Biochemist: The target is a bacterial SDR family NAD(P)-dependent oxidoreductase.

Target sequence: MTKALLPELKKANGAKVVQITSRAHWFSPFHFGDPNFIDTPYDKWVAYGQSKTAVSLLSVALDELYKKDNIRSFAVHPGSIVTNLSHNLTDEELSEMGAINKNGERGYDSYNNEHKTIKEGAATIVWCAVSQQLAGYGGVYCENGDIAPIATDDTDRIGVKPWAIDKEAAHTLWEETPLLFK

Starting minibinder: MNFLEASERAIEKGGTIFVFPDKDNPNAVKELIVVEEEGNAFRVTVGDAKRVTTKTPYTVEALSDEERRRIFGV

Backbone model:
């Protein structure tokens, strides 16, 4: 739990917090009125998207609240990585996503700025943890070893949706999130 | 486990990486605490490394029950 570690993070005077979000945040903003889908139909992709949006929002809130203590927070989309996807998806779902290669094996036929190996995904996490290029930054969403732009084209799979970095939503979520769950 | 491997595990398991800098070189990482969504937590400590890279050797220890109680209050 991030809040349980705050005393240690404050003492470190330069600590960072790196949380794992996803492109899947594009599927949904956070549903403040019905986060548990009591009054709306449940959809696993919307729920997953909401959870990753929440990760990004909590990272924004953490940074805003504790940057005065030299604590910076980052949310990282590591890329679309087949090993991560295959834990939760059927081969049919993986095939629809292009995650079954031409040899019938789990993997992509080619790799790019979105389709990544796990080592390539980890590089962005390491970049957030150690890069001097992030000095003076925090509360940002990172991908591809860089701070992500605002998404402007739904077809190119680049960038962060505004709803995942909205500071007012971030503060609201932080105040409503039970300490034991975040 | 090294930093790259800890990062790979965080991708697979979900979770949060808490990065603690070296007191003598604030651009270097002294240790990480990795807390997974399933509740597992690990300390990853950099020995004498002055600059952290994907290949920097680390000592990895699961948190003891005592450390878990101190840090998480359980």

Structural biologist: All structures and binding outcomes here are computed predictions, with nothing measured in an assay.

Biochemist: In the first trial, is F18W+F20V worth pursuing for binding?

Structural biologist: No, it is predicted to bind worse. On the binder's first strand, Trp18 keeps target Leu5, Leu9 and Val17 but trades Thr2 for Leu6. The smaller Val20 loses target Glu8 and only grazes Leu9 and Ala12. Either substitution could spoil the hydrophobic fit, and the start remains the parent sequence.

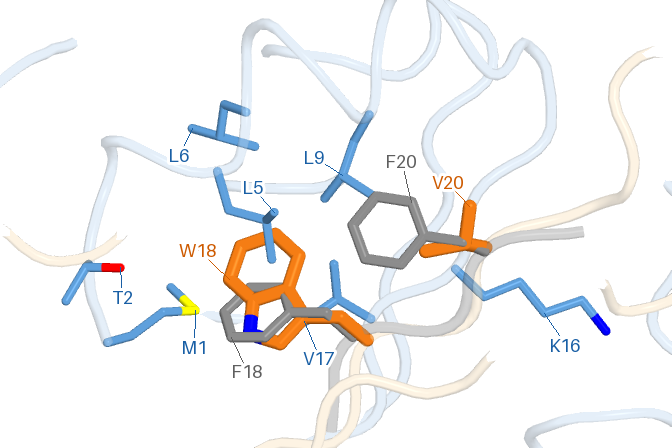
F18W+F20V, with old side chains gray, new ones orange, and target residues including Leu5, Leu9 and Val17 blue. In every panel, a dashed line is a polar contact in that particular model; only those that persist from model to model count as bonds in the text.

Biochemist: Is G15F+F18Y a stronger binder than the parent sequence?

Structural biologist: No, it is modelled as weaker. Binder Tyr18 keeps the phenylalanine's contacts and adds hydrogen bonding to target Thr2, while loop residue Phe15 only skims target Val18 and Ile20. The contacts don't explain the decline.

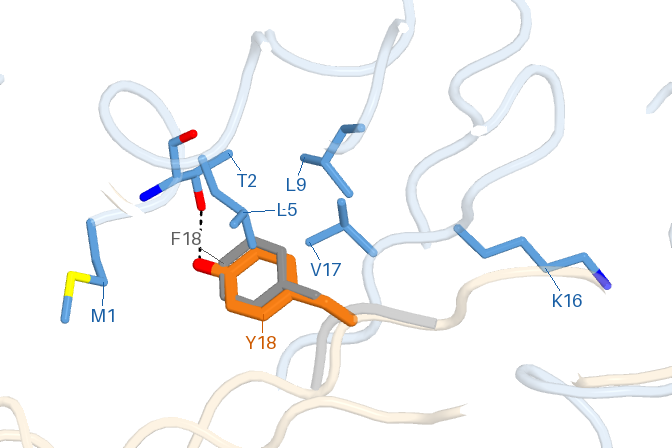
F18Y among target Thr2, Leu5, Leu9 and Val17.

Biochemist: Would E8L+A10G make the binder better?

Structural biologist: Probably not; predicted binding is unchanged. In the binder's first helix, position 8 still meets target Ile118 and position 10 still hardly reaches Ile20. Neither substitution is kept.

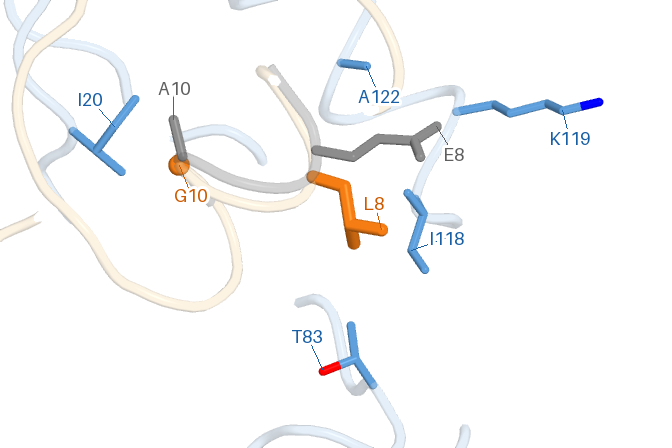
E8L+A10G near target Ile20 and Ile118.

Biochemist: Is A6V+S7V worth pursuing?

Structural biologist: Yes, it is predicted to bind better and becomes the parent sequence. Binder Val7 keeps target Ala122 but loses Ile125, and position 6 still has no steady partner. Along the same helix, Glu8 gains target Thr83 and a hydrogen bond to Asn84's backbone, while Arg9 reaches target Leu85. The more hydrophobic helix may seat better, though neither valine is tested alone.

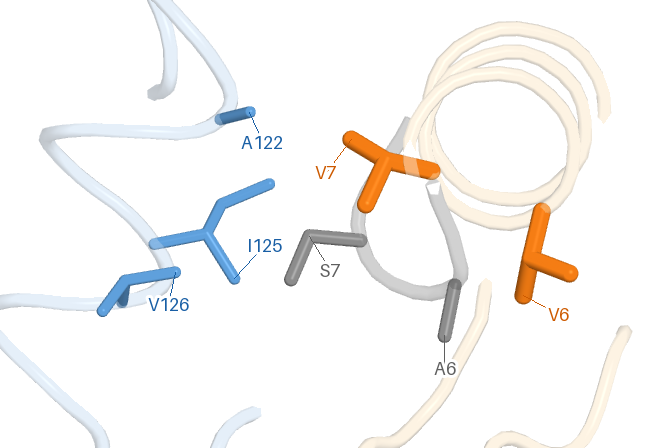
A6V+S7V near target Ala122, Ile125 and Val126.

Biochemist: Is N2S+E31L+E66K stronger than that parent sequence?

Structural biologist: Yes, stronger by prediction, so all three carry forward. On the binder's second strand, Leu31 brushes target Ala129, whereas glutamate had no stable contact. Positions 2 and 66 stay unengaged. Binder Ile17 gains target Ile20 and Ile125, and binder Phe18 gains Met1, though other contacts lapse. Better nonpolar packing is a plausible cause.

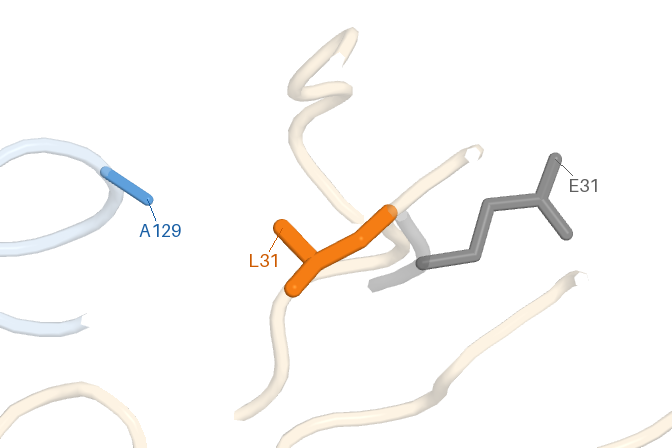
E31L beside target Ala129.

Biochemist: Would F20L+K50N+R51V improve the binder?

Structural biologist: Probably not; it looks worse in the model and is dropped. Binder Leu20 holds target Leu9 but loses the ring's contact with target Glu8. Binder loop positions 50 and 51 have no steady partners before or after, but could matter indirectly.

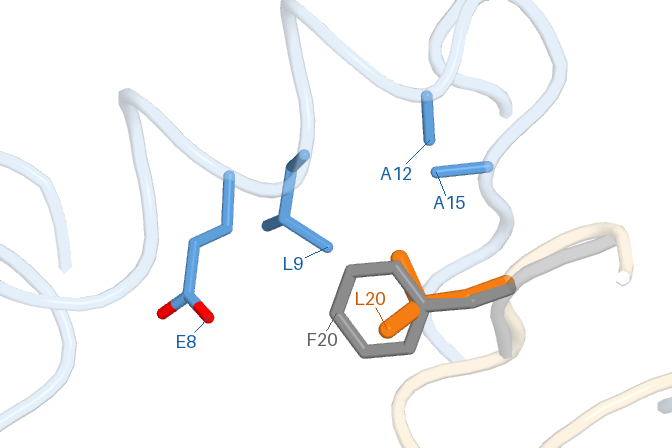
F20L with target Glu8, Leu9 and Ala12.

Biochemist: Is I11E+E36M worth pursuing for binding?

Structural biologist: No, it is expected to bind worse. Binder position 11 still lies against target Pro78 and Ile125, and loop position 36 against target Met1. The likely cost is placing a carboxylate in the nonpolar site that isoleucine occupied.

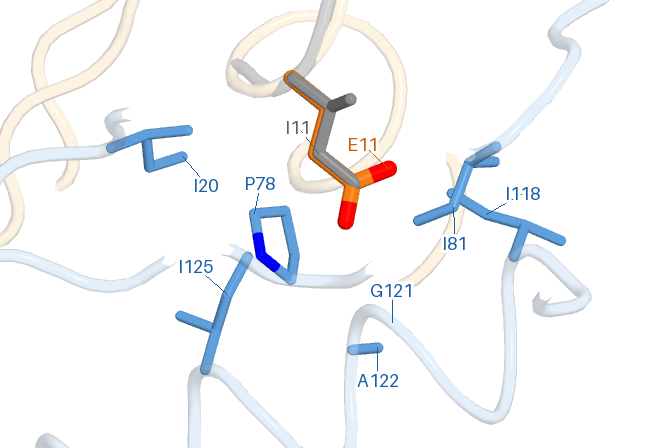
I11E among target Pro78, Ile81 and Ile125.

Biochemist: Does G39M+S64T bind more strongly than the parent sequence?

Structural biologist: Yes, far more strongly in the prediction, and both are kept. On the binder's third strand, Met39 rests against target Met1, where glycine had no steady contact; position 64 remains unengaged. Binder Ile11 regains target Ile81, Phe20 regains Ala12, and the backbone of Pro26 hydrogen-bonds to target Gln132. Covering Met1 with a flexible hydrophobic chain may help, but this trial doesn't isolate that.

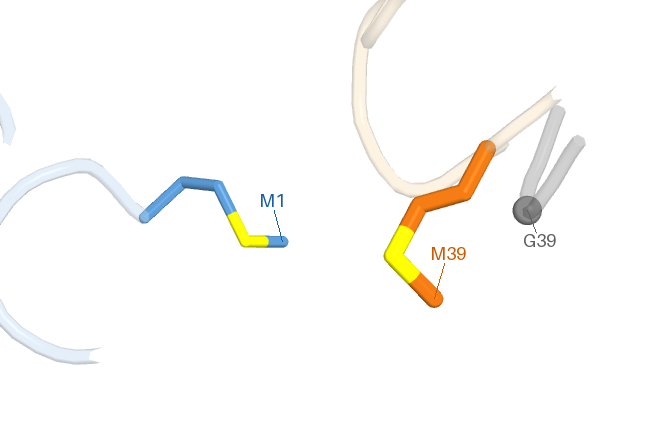
G39M beside target Met1, with the old binder laid onto the new pose.

Biochemist: Would V6N+K50N make it better?

Structural biologist: Probably not; computed binding is about the same, so the parent sequence stands. Binder position 6 still lacks a partner. Binder Lys50 by now leans on target Gln132, which asparagine only grazes, so that contact seems dispensable.

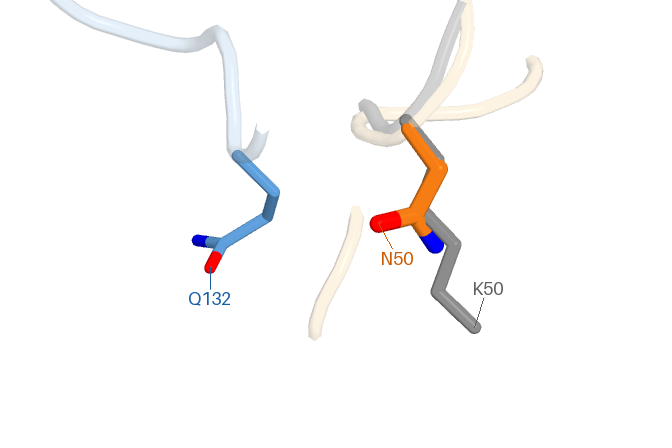
K50N beside target Gln132.

Biochemist: Is E8D+E12Q worth pursuing?

Structural biologist: Not for binding; the prediction is unchanged. The shorter binder Asp8 loses target Leu85 but keeps the hydrogen bond to Asn84. Binder Gln12 stays against Leu85 without glutamate's hydrogen bonds to target Thr83 and Ser86. Those may contribute little because water competes for them.

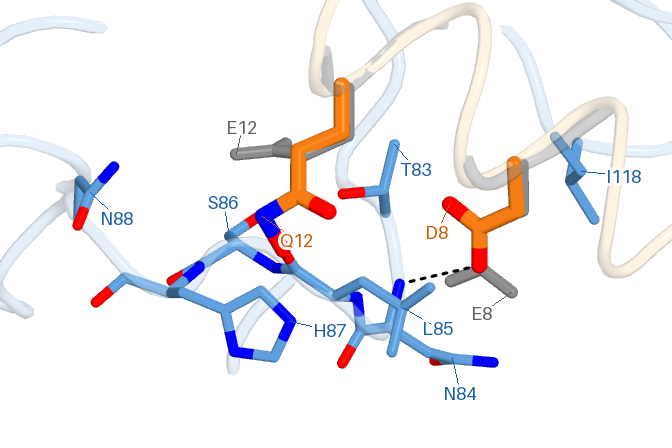
E8D+E12Q along target Thr83, Asn84, Leu85 and Ser86.

Biochemist: Is F72Q+V74M stronger than the parent sequence?

Structural biologist: No, it is modelled as equivalent. Near the binder's C-terminus, Gln72 meets target Leu5 more fully than phenylalanine did, while Met74 loses valine's contact with it. The two effects may cancel.

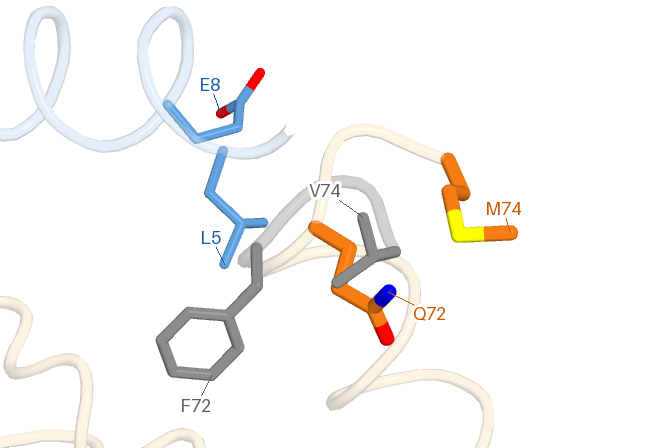
F72Q+V74M near target Leu5 and Glu8.

Biochemist: Would V7A+F20L+K50R make the binder better?

Structural biologist: Probably not; predicted affinity holds level. Binder Ala7 keeps target Ala122, and Arg50 keeps Gln132. Binder Leu20 retains target Leu9 while losing Glu8 and Ala12, so the ring appears optional here, and the earlier decline can't simply be blamed on F20L.

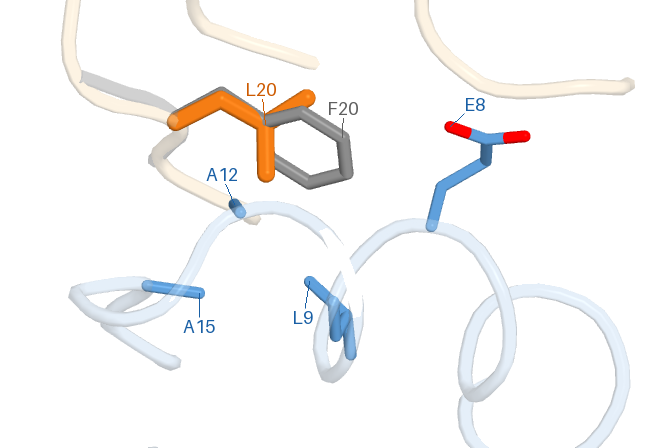
F20L near target Glu8, Leu9 and Ala12.

Biochemist: Is M39V+A49P worth pursuing?

Structural biologist: Not for binding, which is predicted to stay the same. Binder Pro49 preserves alanine's backbone hydrogen bond with target Gln132. Binder Val39 scarcely reaches target Met1, which cautions against crediting the earlier large gain to methionine's contact alone.

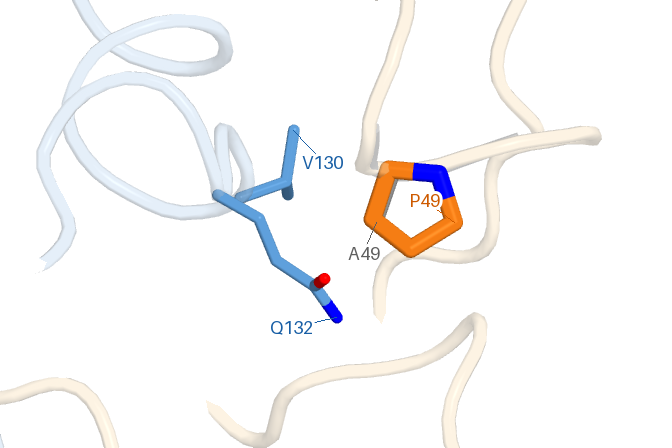
A49P with target Val130 and Gln132.

Biochemist: Is F18M+P21R a stronger binder than the parent sequence?

Structural biologist: No, equivalent by computation. Binder Met18 loses target Met1 but still covers Thr2, Leu5, Leu9 and Val17, suggesting that a flexible hydrophobic chain can replace the ring. Binder Arg21 exchanges proline's contact with target Gly14 for a hydrogen bond to Asn13's backbone.

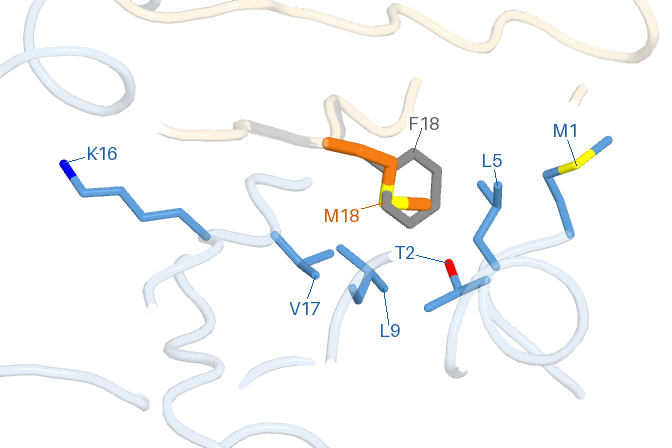
F18M among target Met1, Thr2, Leu5, Leu9 and Val17.

Biochemist: Would F3L+V19L+L31Y improve it?

Structural biologist: Probably not; it looks far worse in the prediction, and the pose shifts. Binder Leu3 loses phenylalanine's contact with target Val126, and Tyr31 loses the light touch on Ala129. Binder Leu19 keeps target Lys16 and Ala129, but the first helix loses hydrogen bonds to target Asn84 and Ser86. A lost anchor or crowding around Ala129 could be responsible.

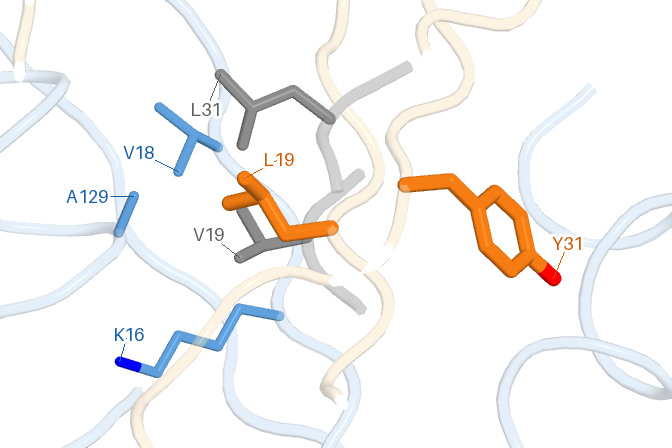
V19L+L31Y near target Lys16, Val18 and Ala129.

Biochemist: Is R9E+F20L+K30Y worth pursuing?

Structural biologist: Not for binding; it is predicted to be unchanged. Binder position 9 touches target Leu85 with either charge, Leu20 again keeps only target Leu9, and position 30 has no stable contact either way.

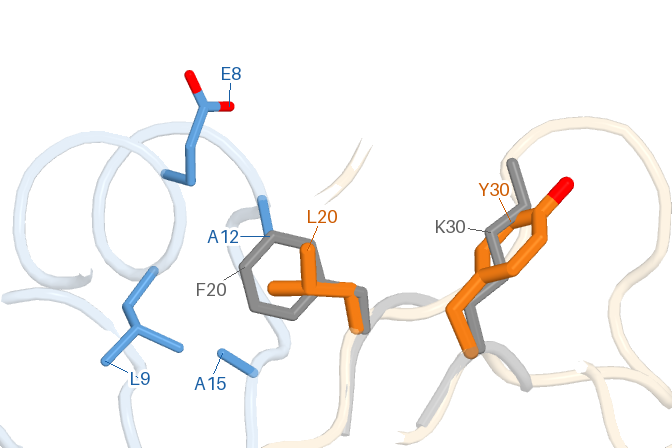
F20L+K30Y with target Glu8, Leu9 and Ala12.

Biochemist: Which design comes out best overall?

Structural biologist: The one carrying N2S+A6V+S7V+E31L+G39M+S64T+E66K. It is predicted to bind far better than the start, with a confidently modelled interface.

Final sequence: MSFLEVVERAIEKGGTIFVFPDKDNPNAVKLLIVVEEEMNAFRVTVGDAKRVTTKTPYTVEALTDKERRRIFGV

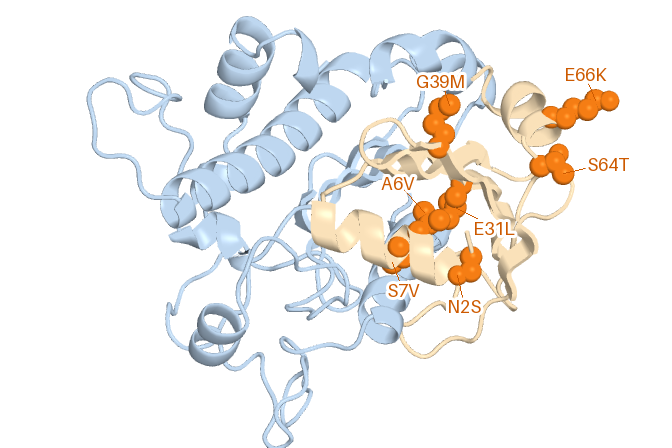
The final complex, with the target pale blue, the binder pale orange, and side chains that differ from the start as orange spheres.

Biochemist: What does this target want from a binder?

Structural biologist: The predictions favor backbone pairing flanked by hydrophobic packing. Binder Gly15, Ile17 and Val19 pair with target Ile20, Val18 and Lys16. Alongside, phenylalanine or methionine at binder position 18 covers target Leu5 and Leu9, and phenylalanine, or in some combinations leucine, suits position 20. Methionine or valine serves at binder position 39, near target Met1.

On the binder's first helix, they favor Phe3 against target Val126, a small nonpolar residue at 7 against Ala122, and Ile11 against Pro78, Ile81 and Ile125. Either acidic residue at binder position 8 can hydrogen-bond to target Asn84, while positions 9, 12, 49 and 50 tolerate the alternatives tried on the best design.

They disfavor the combinations that put charge at binder position 11, enlarge 18 while enlarging 15 or shrinking 20, or shrink Phe3 while adding bulk at 19 and 31. F20L+K50N+R51V also fares worse, with R51V its only substitution not tolerated elsewhere. Since every trial changes several residues, these individual preferences remain inferences.